An aspartate at the end of a β-strand was the most distinctive residue of this site on an archaeal MoaD/ThiS family protein: in the starting complex, five residues of a single antibody loop gathered around it. All structures and binding outcomes here were computed predictions, and none was measured.

The target sequence: MLIMKIKLLYDRGEKIIEVDKDVKVRDILERAGINTETVIVKKDGNIVTEEEELKTGDIIEAVRIISGG

The starting antibody Fv: VH: EVQLVESGGDLVKPGGSLKLSCAASGFKLRLYFTSWVRQTPDKRLEWVATISTYKAYTYYPDTVKGRFTISRDNAKNTLYLQMSSLKSEDTAMYYCTRRNTEFEDSGEAIDYWGQGTSVTVSS VL: NIMMTQSPSSLAVSAGEKVTMNCKSSQSLFDSNFGKQYLAWYQQKPGQSPKLLIYWASNRASGVPDRFTGSGSGTDFTLTISSVQTEDLAVYYCHQYLDPVGFTFGGGTKLEIK

Here is the predicted structure of the unmutated complex.
């Protein structure tokens, strides 16, 4: 299918993000209004880059980068 | 605030062509699935076309495939519907719509409709 | 194609009465991956565009009064108005939206107030 739904976990919340097929993690973050420089992204428990490829049903976790404060 | 404003509806003869516009404000078109939905004189609602997010993939039901083309201009934040080979059964109010992706607000439903633009195809 | 059938096609009631209208889909609207019923209800008042009332079968959209209740699952869905107000005069549409393409609407239920 040319349509993809991704579950995004961010700020203790869960959102369903719909995009066209063949987009990357950075596009999901943009759709969610998340600055890519403020988070580390995990897919299936593994840290991935913003260039990571996605498929329908993937669960993406965006974890805020906390710098001493 | 989110707004969708359609324009370009007119009276045309069968076999004619018409291009509808939808000016969007309050959100970027490339981030959302957006669609044209028409309401025929008998008040039935019918999906006409959808354009996807970043890649701008386009989708049509068989009733309009090959005759209608959905497109958008991201710089103008404007959605279009180019209609050709128009038939009397294309007579309808044409709505521009947005599908959202939010658990708490609208549950991925169509959450915004424009006010519509009227197309009449008649001899 | 998922066909949507609404009943009744029209009805008239007095203000303050309870109204129930039904919607049936030709296949299940449940998405097991996300656990949601992809059924929405729209209200269209005379001369206006459709307005979202209910999403995911039972969730009220923002600003929608408590008297509107959506229920059902799978293929059978109901919209109930517990105490009809004069401003509720409208056509009500059910809508399946499993995907952003190929979505369909019921034929509508016209509500009139005596």
């Amino acid at each position: 299918m040319l349509i993809m739904k991704i579950k995004l976990l961010y700020d203790r919340g869960e959102k369903i993000i719909e995009v066209d097929k063949d987009v990357k993690v950075r596009d999901i973050l943009e759709r969610a209004g998340i600055n890519t420089e403020t988070v580390i992204v995990k897919k299936d428990g593994n840290i991935v880059t913003e260039e990571e490829e996605l498929k329908t049903g993937d669960i993406i976790e965006a974890v805020r980068i906390i710098s001493g404060g | 605030e989110v707004q969708l404003v359609e324009s370009g509806g007119d009276l045309v003869k069968p076999g004619g062509s018409l291009k509808l516009s939808c000016a969007a404000s309050g959100f970027k078109l490339r981030l959302y699935f957006t669609s044209w939905v028409r309401q025929t004189p008998d008040k039935r609602l019918e999906w006409v076309a959808t354009i996807s997010t970043y890649k701008a993939y386009t989708y049509y039901p068989d009733t309009v495939k090959g005759r209608f083309t959905i497109s958008r201009d991201n710089a103008k934040n404007t959605l279009y519907l180019q209609m050709s080979s128009l038939k009397s059964e294309d007579t309808a109010m044409y709505y521009c719509t947005r599908r959202n992706t939010e658990f708490e607000d609208s549950g991925e439903a169509i959450d915004y409709w424009g006010q519509g633009t009227s197309v009449t195809v008649s001899s | 194609n998922i066909m949507m059938t609404q009943s009744p096609s029209s009805l008239a009631v007095s203000a303050g009465e309870k109204v129930t209208m039904n919607c049936k889909s030709s296949q299940s609207l449940f998405d097991s991956n996300f656990g949601k019923q992809y059924l929405a209800w729209y209200q269209q008042k005379p001369g206006q565009s459709p307005k979202l009332l209910i999403y995911w079968a039972s969730n009220r959209a923002s600003g929608v009064p408590d008297r509107f209740t959506g229920s059902g699952s799978g293929t059978d869905f109901t919209l109930t108005i517990s105490s009809v107000q004069t401003e509720d005069l409208a056509v009500y549409y059910c809508h399946q939206y499993l995907d952003p393409v190929g979505f369909t609407f019921g034929g509508g239920t016209k509500l009139e107030i005596k």

HC and LC denote the antibody's heavy and light chains, each numbered sequentially rather than by an antibody scheme. The aspartate was target D20, and the loop around it was CDR-H2. CDR-H1 met a target helix carrying E30 and R31, while CDR-H3 and the LC lay over target strands that mixed hydrophobic residues (I3, I16) with charged ones (K5, K15, E18). Each variant was compared with its parent, the best design up to that point.

The first variant was HC Y54F + HC E104D. The tyrosine, in CDR-H2, lay against target V23 and D27 and hydrogen-bonded to target E30 and the backbone of D27; the CDR-H3 glutamate had no lasting partner. The variant was a better predicted binder and became the parent. HC F54 kept a main-chain bond to target D20 and rested against V19, V23, D27 and E30, while HC D104 stayed free. A plain ring may have suited this partly hydrophobic patch, although neither substitution was tested alone.

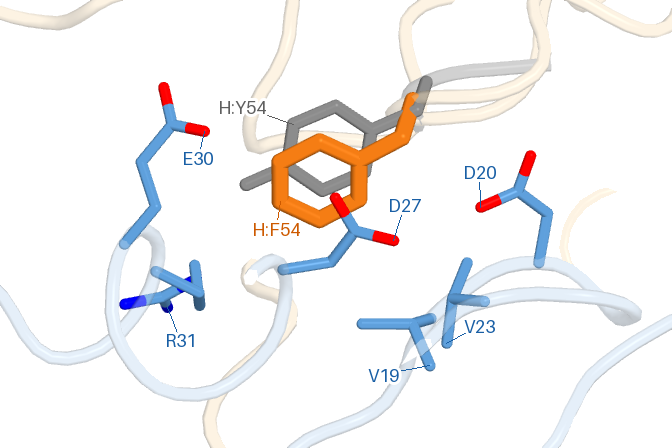
HC Y54F beside target V19, V23, D27 and E30, with the old side chain in gray, the new one in orange and target residues in blue. Here and below, any dashes link polar atoms that lie close in one sampled model; the text counts only contacts that most of the models share.

HC T53R replaced a CDR-H2 threonine that hydrogen-bonded to both the side chain and the backbone of target D20. Predicted binding was far weaker, and the substitution was dropped. No reliable pose emerged, but a long arginine probably could not reproduce the close-range bonds of a small hydroxyl group, even with a charge complementary to aspartate.

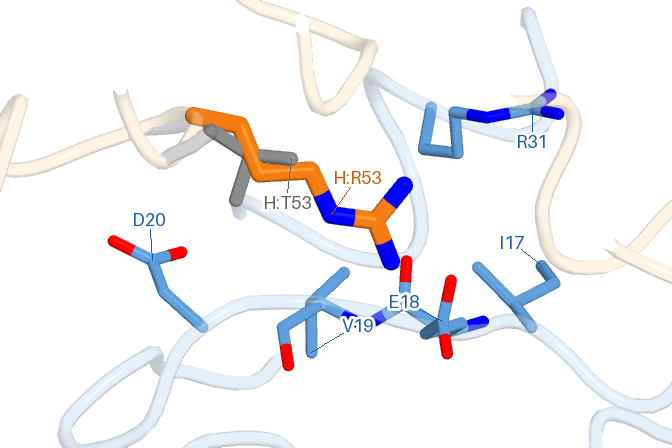
HC T53R laid onto the parent's pose, near target E18, V19 and D20.

HC F54R + LC P100L changed both the ring lying on target V19, V23, D27 and E30 and a CDR-L3 proline that touched target I3. This variant was predicted to bind much more weakly and was set aside. It could not be placed on the target with confidence. A charge beside the valines or a loosened CDR-L3 could each have been responsible.

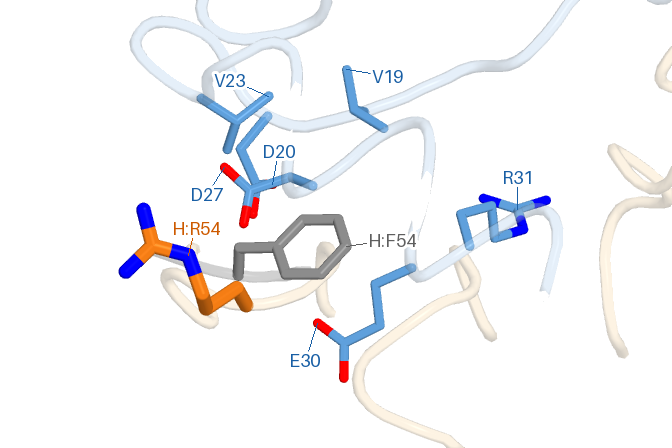
HC F54R with target V19, V23, D27 and E30.

In CDR-H1, HC F33K exchanged a ring that covered target I3, E18, V19 and D20 for a flexible cation. Predicted binding was about the same, so the parent stayed. The pose shifted, and the lysine formed a salt bridge with target E18. That bridge, with new contacts from HC Y57 and HC Y59 to target L2 and I3, may have offset the lost packing.

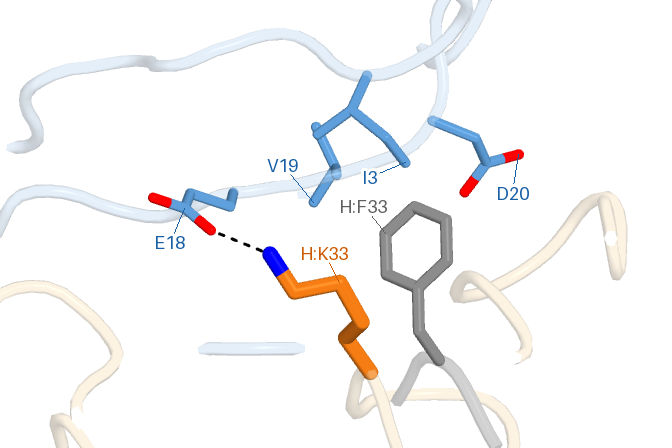
HC F33K with target I3, E18, V19 and D20.

HC R30L + HC K55E altered two basic residues. The CDR-H1 arginine had paired with target E30, and the CDR-H2 lysine had lain along target D20, D22 and V23, bonding to the backbone of D22. The result was a far poorer predicted binder, which was not kept. Its pose was uncertain, but making the antibody more negative opposite such an acidic stretch plausibly caused repulsion. The share of each substitution remained unknown.

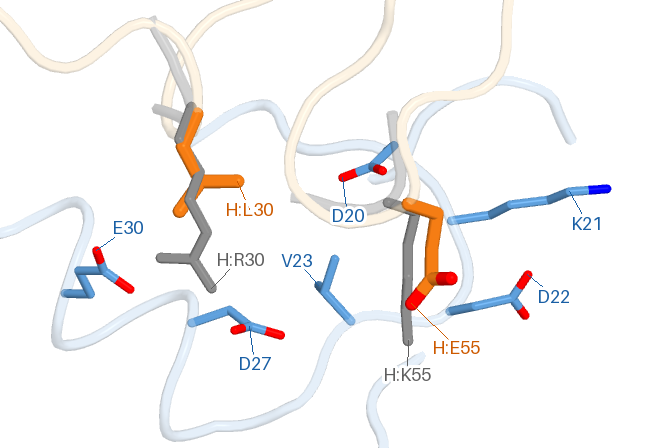
HC R30L + HC K55E laid onto the parent's pose, near target D20, D22, V23 and E30.

HC T101L changed a CDR-H3 threonine that hydrogen-bonded to target R31 and paired backbone to backbone with target E18. Predicted binding was weaker, and threonine stayed. Leucine touched both residues and reached target R31 through its main chain, but the backbone pairing disappeared, as did another between HC F103 and target I16. This charged neighborhood seemed to prefer a small polar side chain.

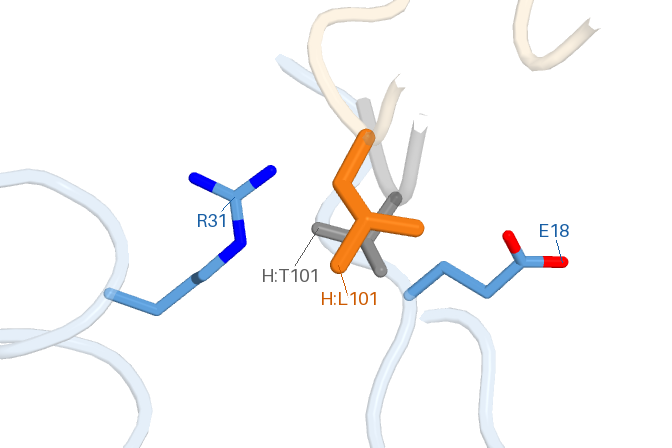
HC T101L with target E18 and R31.

Next came HC E108K + LC F34Y. The CDR-H3 glutamate formed a salt bridge with target K5 but sat close to the like-charged target E18, and the CDR-L1 phenylalanine leaned on target K5. Predicted binding hardly moved, and neither substitution was retained. HC K108 bridged to target E18 but now faced K5, while LC Y34 touched target K5 and I16. Reversing the charge apparently just swapped which neighbor was attracted and which repelled.

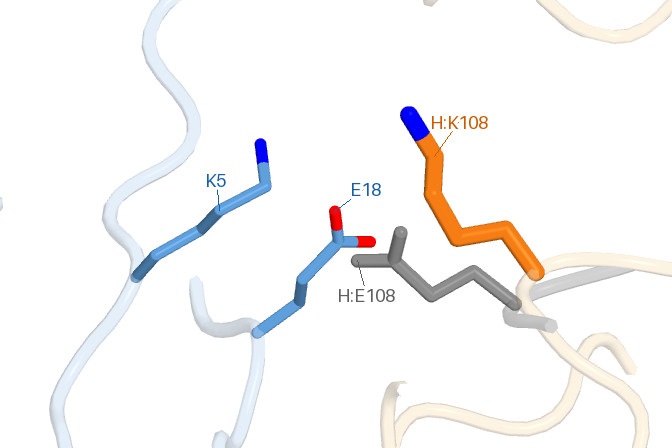
HC E108K with target K5 and E18.

HC S52N enlarged a CDR-H2 serine that sat against target D20 and hydrogen-bonded to it. This single substitution gave a much poorer predicted binder and was discarded. With no dependable pose, the cause could only be inferred: the longer amide probably fitted badly where the loop closed around the aspartate.

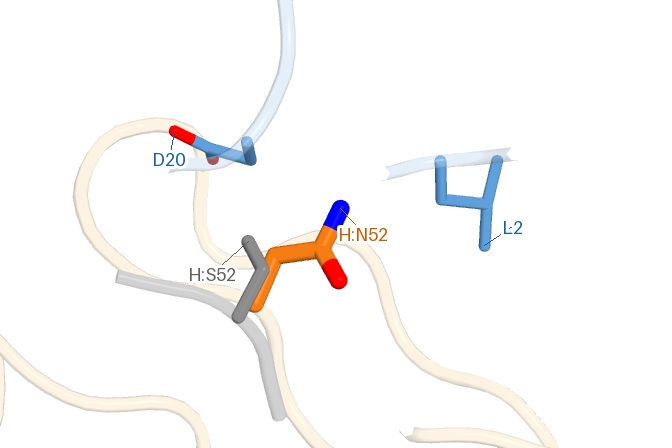
HC S52N with target L2 and D20.

LC D31G + LC Y38M involved two CDR-L1 residues, an aspartate without a steady contact and a tyrosine that only grazed target K5. The variant was predicted to bind about as well as the parent, which remained in place. Neither new residue engaged the target, suggesting that these positions contributed little in this pose.

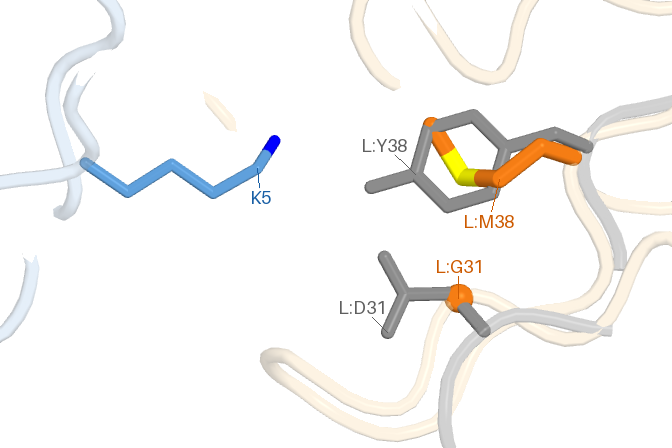
LC D31G + LC Y38M with target K5.

HC E108P put proline in place of the glutamate that paired with target K5 while lying near target E18. This variant was predicted to bind more tightly and became the parent. The proline settled against target E18, as did HC F103, and HC E102 gained a salt bridge with target R31. Between opposite charges, a neutral residue probably escaped the repulsion that both glutamate and lysine met. Proline may also have stiffened CDR-H3.

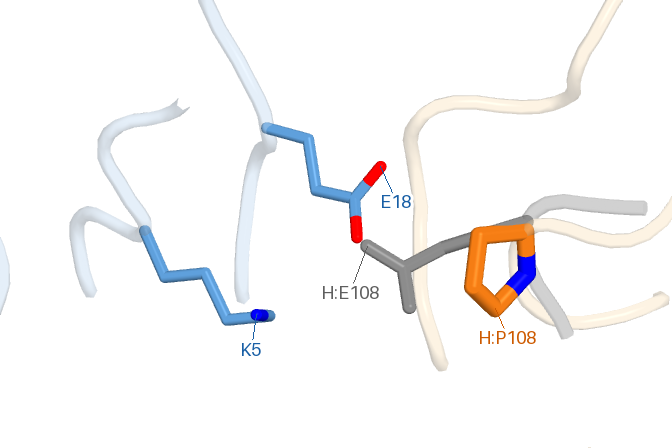
HC E108P with target K5 and E18.

HC E102D shortened the CDR-H3 glutamate that now bridged to both target K15 and R31. Predicted binding was essentially unchanged, and glutamate was retained. Aspartate held on to target K15 but no longer reached R31, so the second bridge appeared to be worth little, as is common for salt bridges exposed to water.

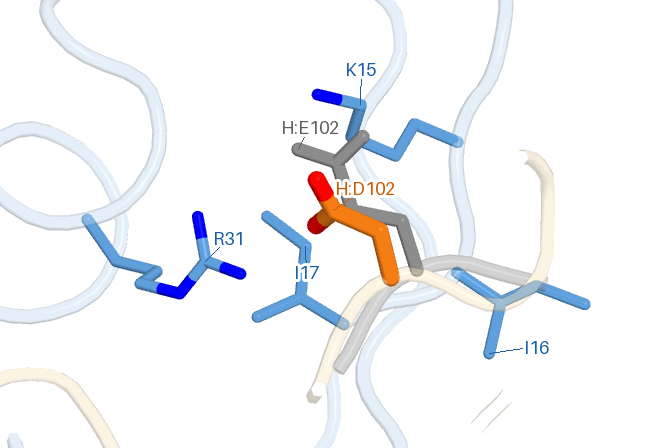
HC E102D with target K15, I16, I17 and R31.

HC S52T + HC F103I changed the serine bonded to target D20 and a CDR-H3 ring that touched target K5, I16 and E18. The variant was a comparable predicted binder and was not carried forward. Threonine preserved the serine's contacts, while isoleucine kept the packing and backbone bond with target I16 alone. Unlike asparagine, threonine offered a hydroxyl at the same reach as serine, which may explain why it was tolerated.

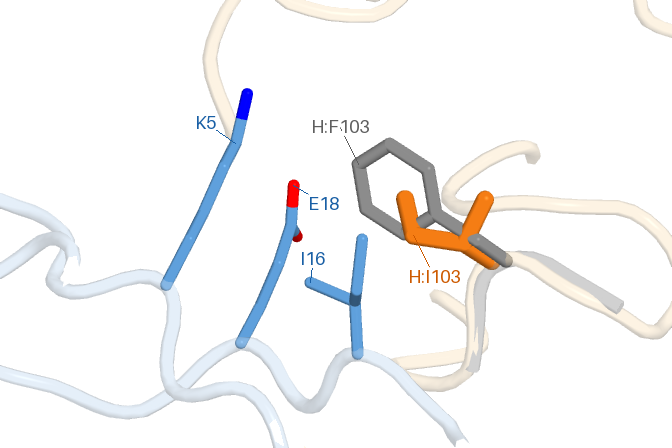
HC F103I with target K5, I16 and E18.

In HC L31I + HC F54P, the original CDR-H1 leucine rested on target E30 and R31, and the phenylalanine on target V23, D27 and E30. Predicted binding stayed level, leaving the parent in place. Isoleucine retained only a main-chain bond to target R31, and proline touched target D20 and V23. New bonds from HC T53 and HC K55 to the target backbone may have made up for the reduced contact with the helix.

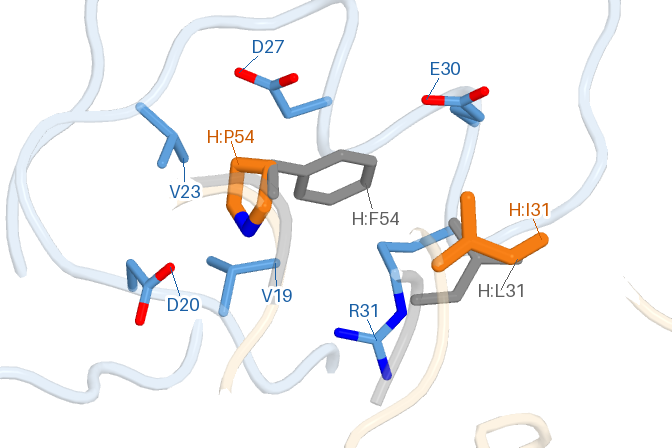
HC L31I + HC F54P with target D20, V23, D27, E30 and R31.

HC R99P + HC T101D replaced two CDR-H3 residues that held target E18, the arginine by a salt bridge and the threonine through its backbone. The threonine also bonded to target R31. Predicted binding was far stronger, and this variant became the parent. The pose shifted: HC P99 had no steady partner, HC D101 formed salt bridges with target K15 and R31, and HC F103 reached target L8. A short acid probably suited the two basic residues, and proline may have reshaped the loop, but their contributions could not be separated.

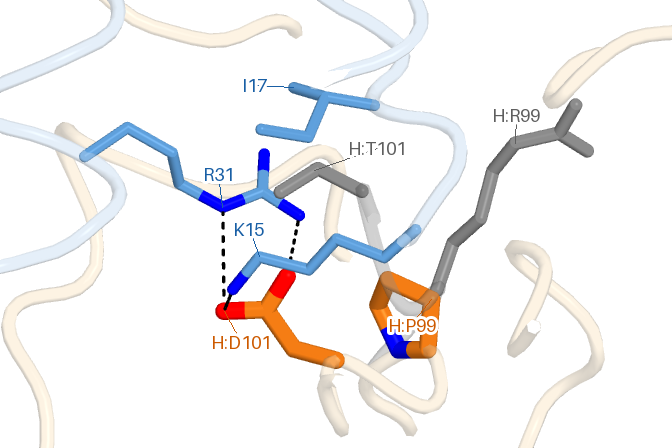
HC R99P + HC T101D near target K15, I17 and R31, with the old binder laid onto the new pose.

HC Y32E + LC Y38W substituted two tyrosines, one in CDR-H1 lying against target R31 and one in CDR-L1 brushing target K5 and I16. The variant was a poorer predicted binder and was dropped. HC E32 gained a salt bridge with target R31 and LC W38 packed against target K5 and I16, yet HC D101 lost its bridge to target K15. The new contacts may have come at the expense of the CDR-H3 arrangement.

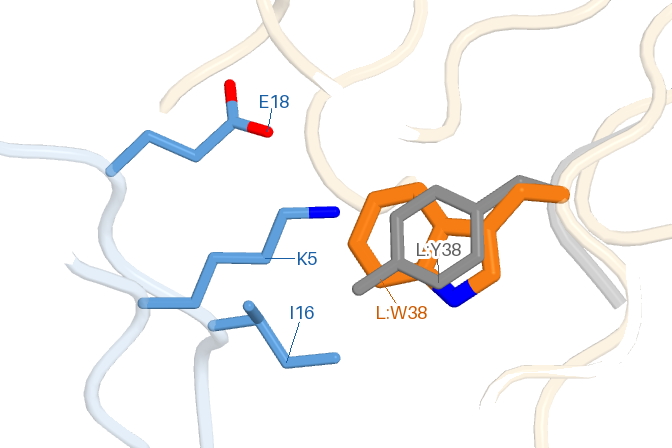
LC Y38W with target K5, I16 and E18.

HC Y32S + HC S52N changed the same tyrosine on target R31 along with the serine bonded to target D20. It was predicted to bind far more weakly, so the parent stood. HC S32 scarcely reached target R31, and HC D101 lost its hold on target K15. HC N52 still bonded to target D20 and added a bond to the backbone of target L2. Asparagine could thus bond here, perhaps only by displacing the loops; its earlier result made it a suspect, though losing the tyrosine may also have mattered.

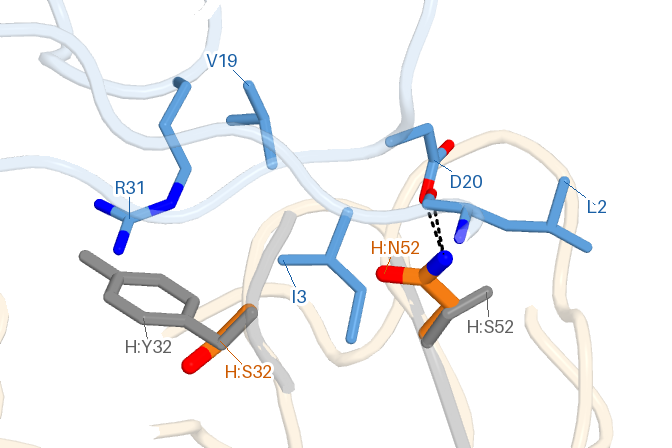
HC Y32S + HC S52N with target L2, D20 and R31.

LC D99E lengthened a CDR-L3 aspartate that formed a salt bridge with target K5. Predicted binding was much the same, and aspartate stayed. The glutamate made only glancing contact with target M1, I3, K5 and E18. The bridge may have been dispensable because LC D31 also paired with that lysine.

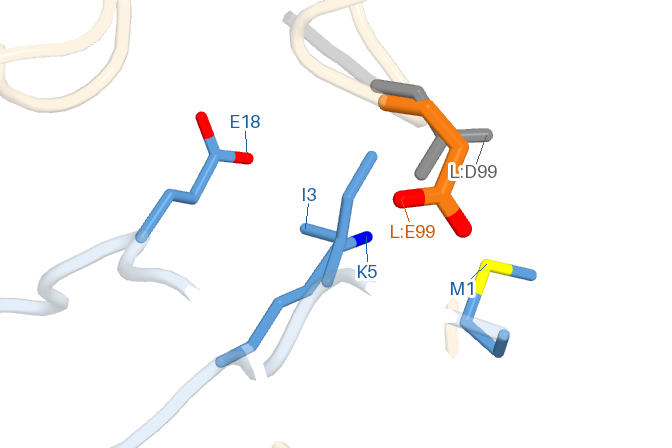
LC D99E with target M1, I3, K5 and E18.

The best design overall carried HC Y54F + HC R99P + HC T101D + HC E104D + HC E108P, with the LC unchanged. It was a far better predicted binder than the starting antibody, and its interface was modelled with confidence.

Its sequence: VH: EVQLVESGGDLVKPGGSLKLSCAASGFKLRLYFTSWVRQTPDKRLEWVATISTFKAYTYYPDTVKGRFTISRDNAKNTLYLQMSSLKSEDTAMYYCTRPNDEFDDSGPAIDYWGQGTSVTVSS VL: NIMMTQSPSSLAVSAGEKVTMNCKSSQSLFDSNFGKQYLAWYQQKPGQSPKLLIYWASNRASGVPDRFTGSGSGTDFTLTISSVQTEDLAVYYCHQYLDPVGFTFGGGTKLEIK

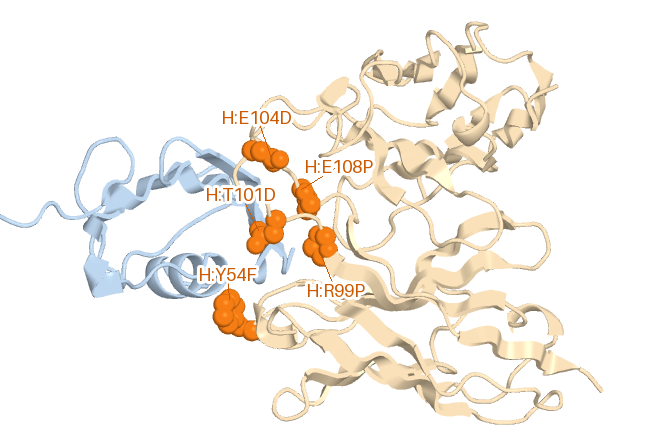
The whole final complex, with the target in pale blue, the binder in pale orange and side chains that differ from the start as orange spheres.

Taken together, the predictions favored a close fit around target D20, with small hydroxyl side chains at HC 52 (serine or threonine) and HC 53 (threonine). Beside them they favored a nonpolar residue at HC 54 against target V23, and the basic HC R30 and HC K55 facing the acidic surface. HC Y32 lay on target R31 and HC F33 on target I3, E18 and V19, although lysine was tolerated at HC 33.

In CDR-H3, the favored combination was an aspartate at HC 101 between target K15 and R31, a proline at HC 99, and a neutral proline at HC 108 beside target E18. In that arrangement HC F103 covered target L8 and Y10, and HC 104 to 106 made backbone bonds with target E14 and I16. The LC completed the interface with acids near target K5 and hydrophobic side chains on target I3 and I16.

The predictions argued against asparagine at HC 52, arginine at HC 53 and leucine at HC 101. On the less direct evidence of paired substitutions, they also disfavored arginine at HC 54, replacing HC Y32, and removing positive charge opposite the target's acidic stretch. An added salt bridge was no guarantee of stronger predicted binding: a charge seemed to help only when it suited all its neighbors and left the surrounding loops well seated.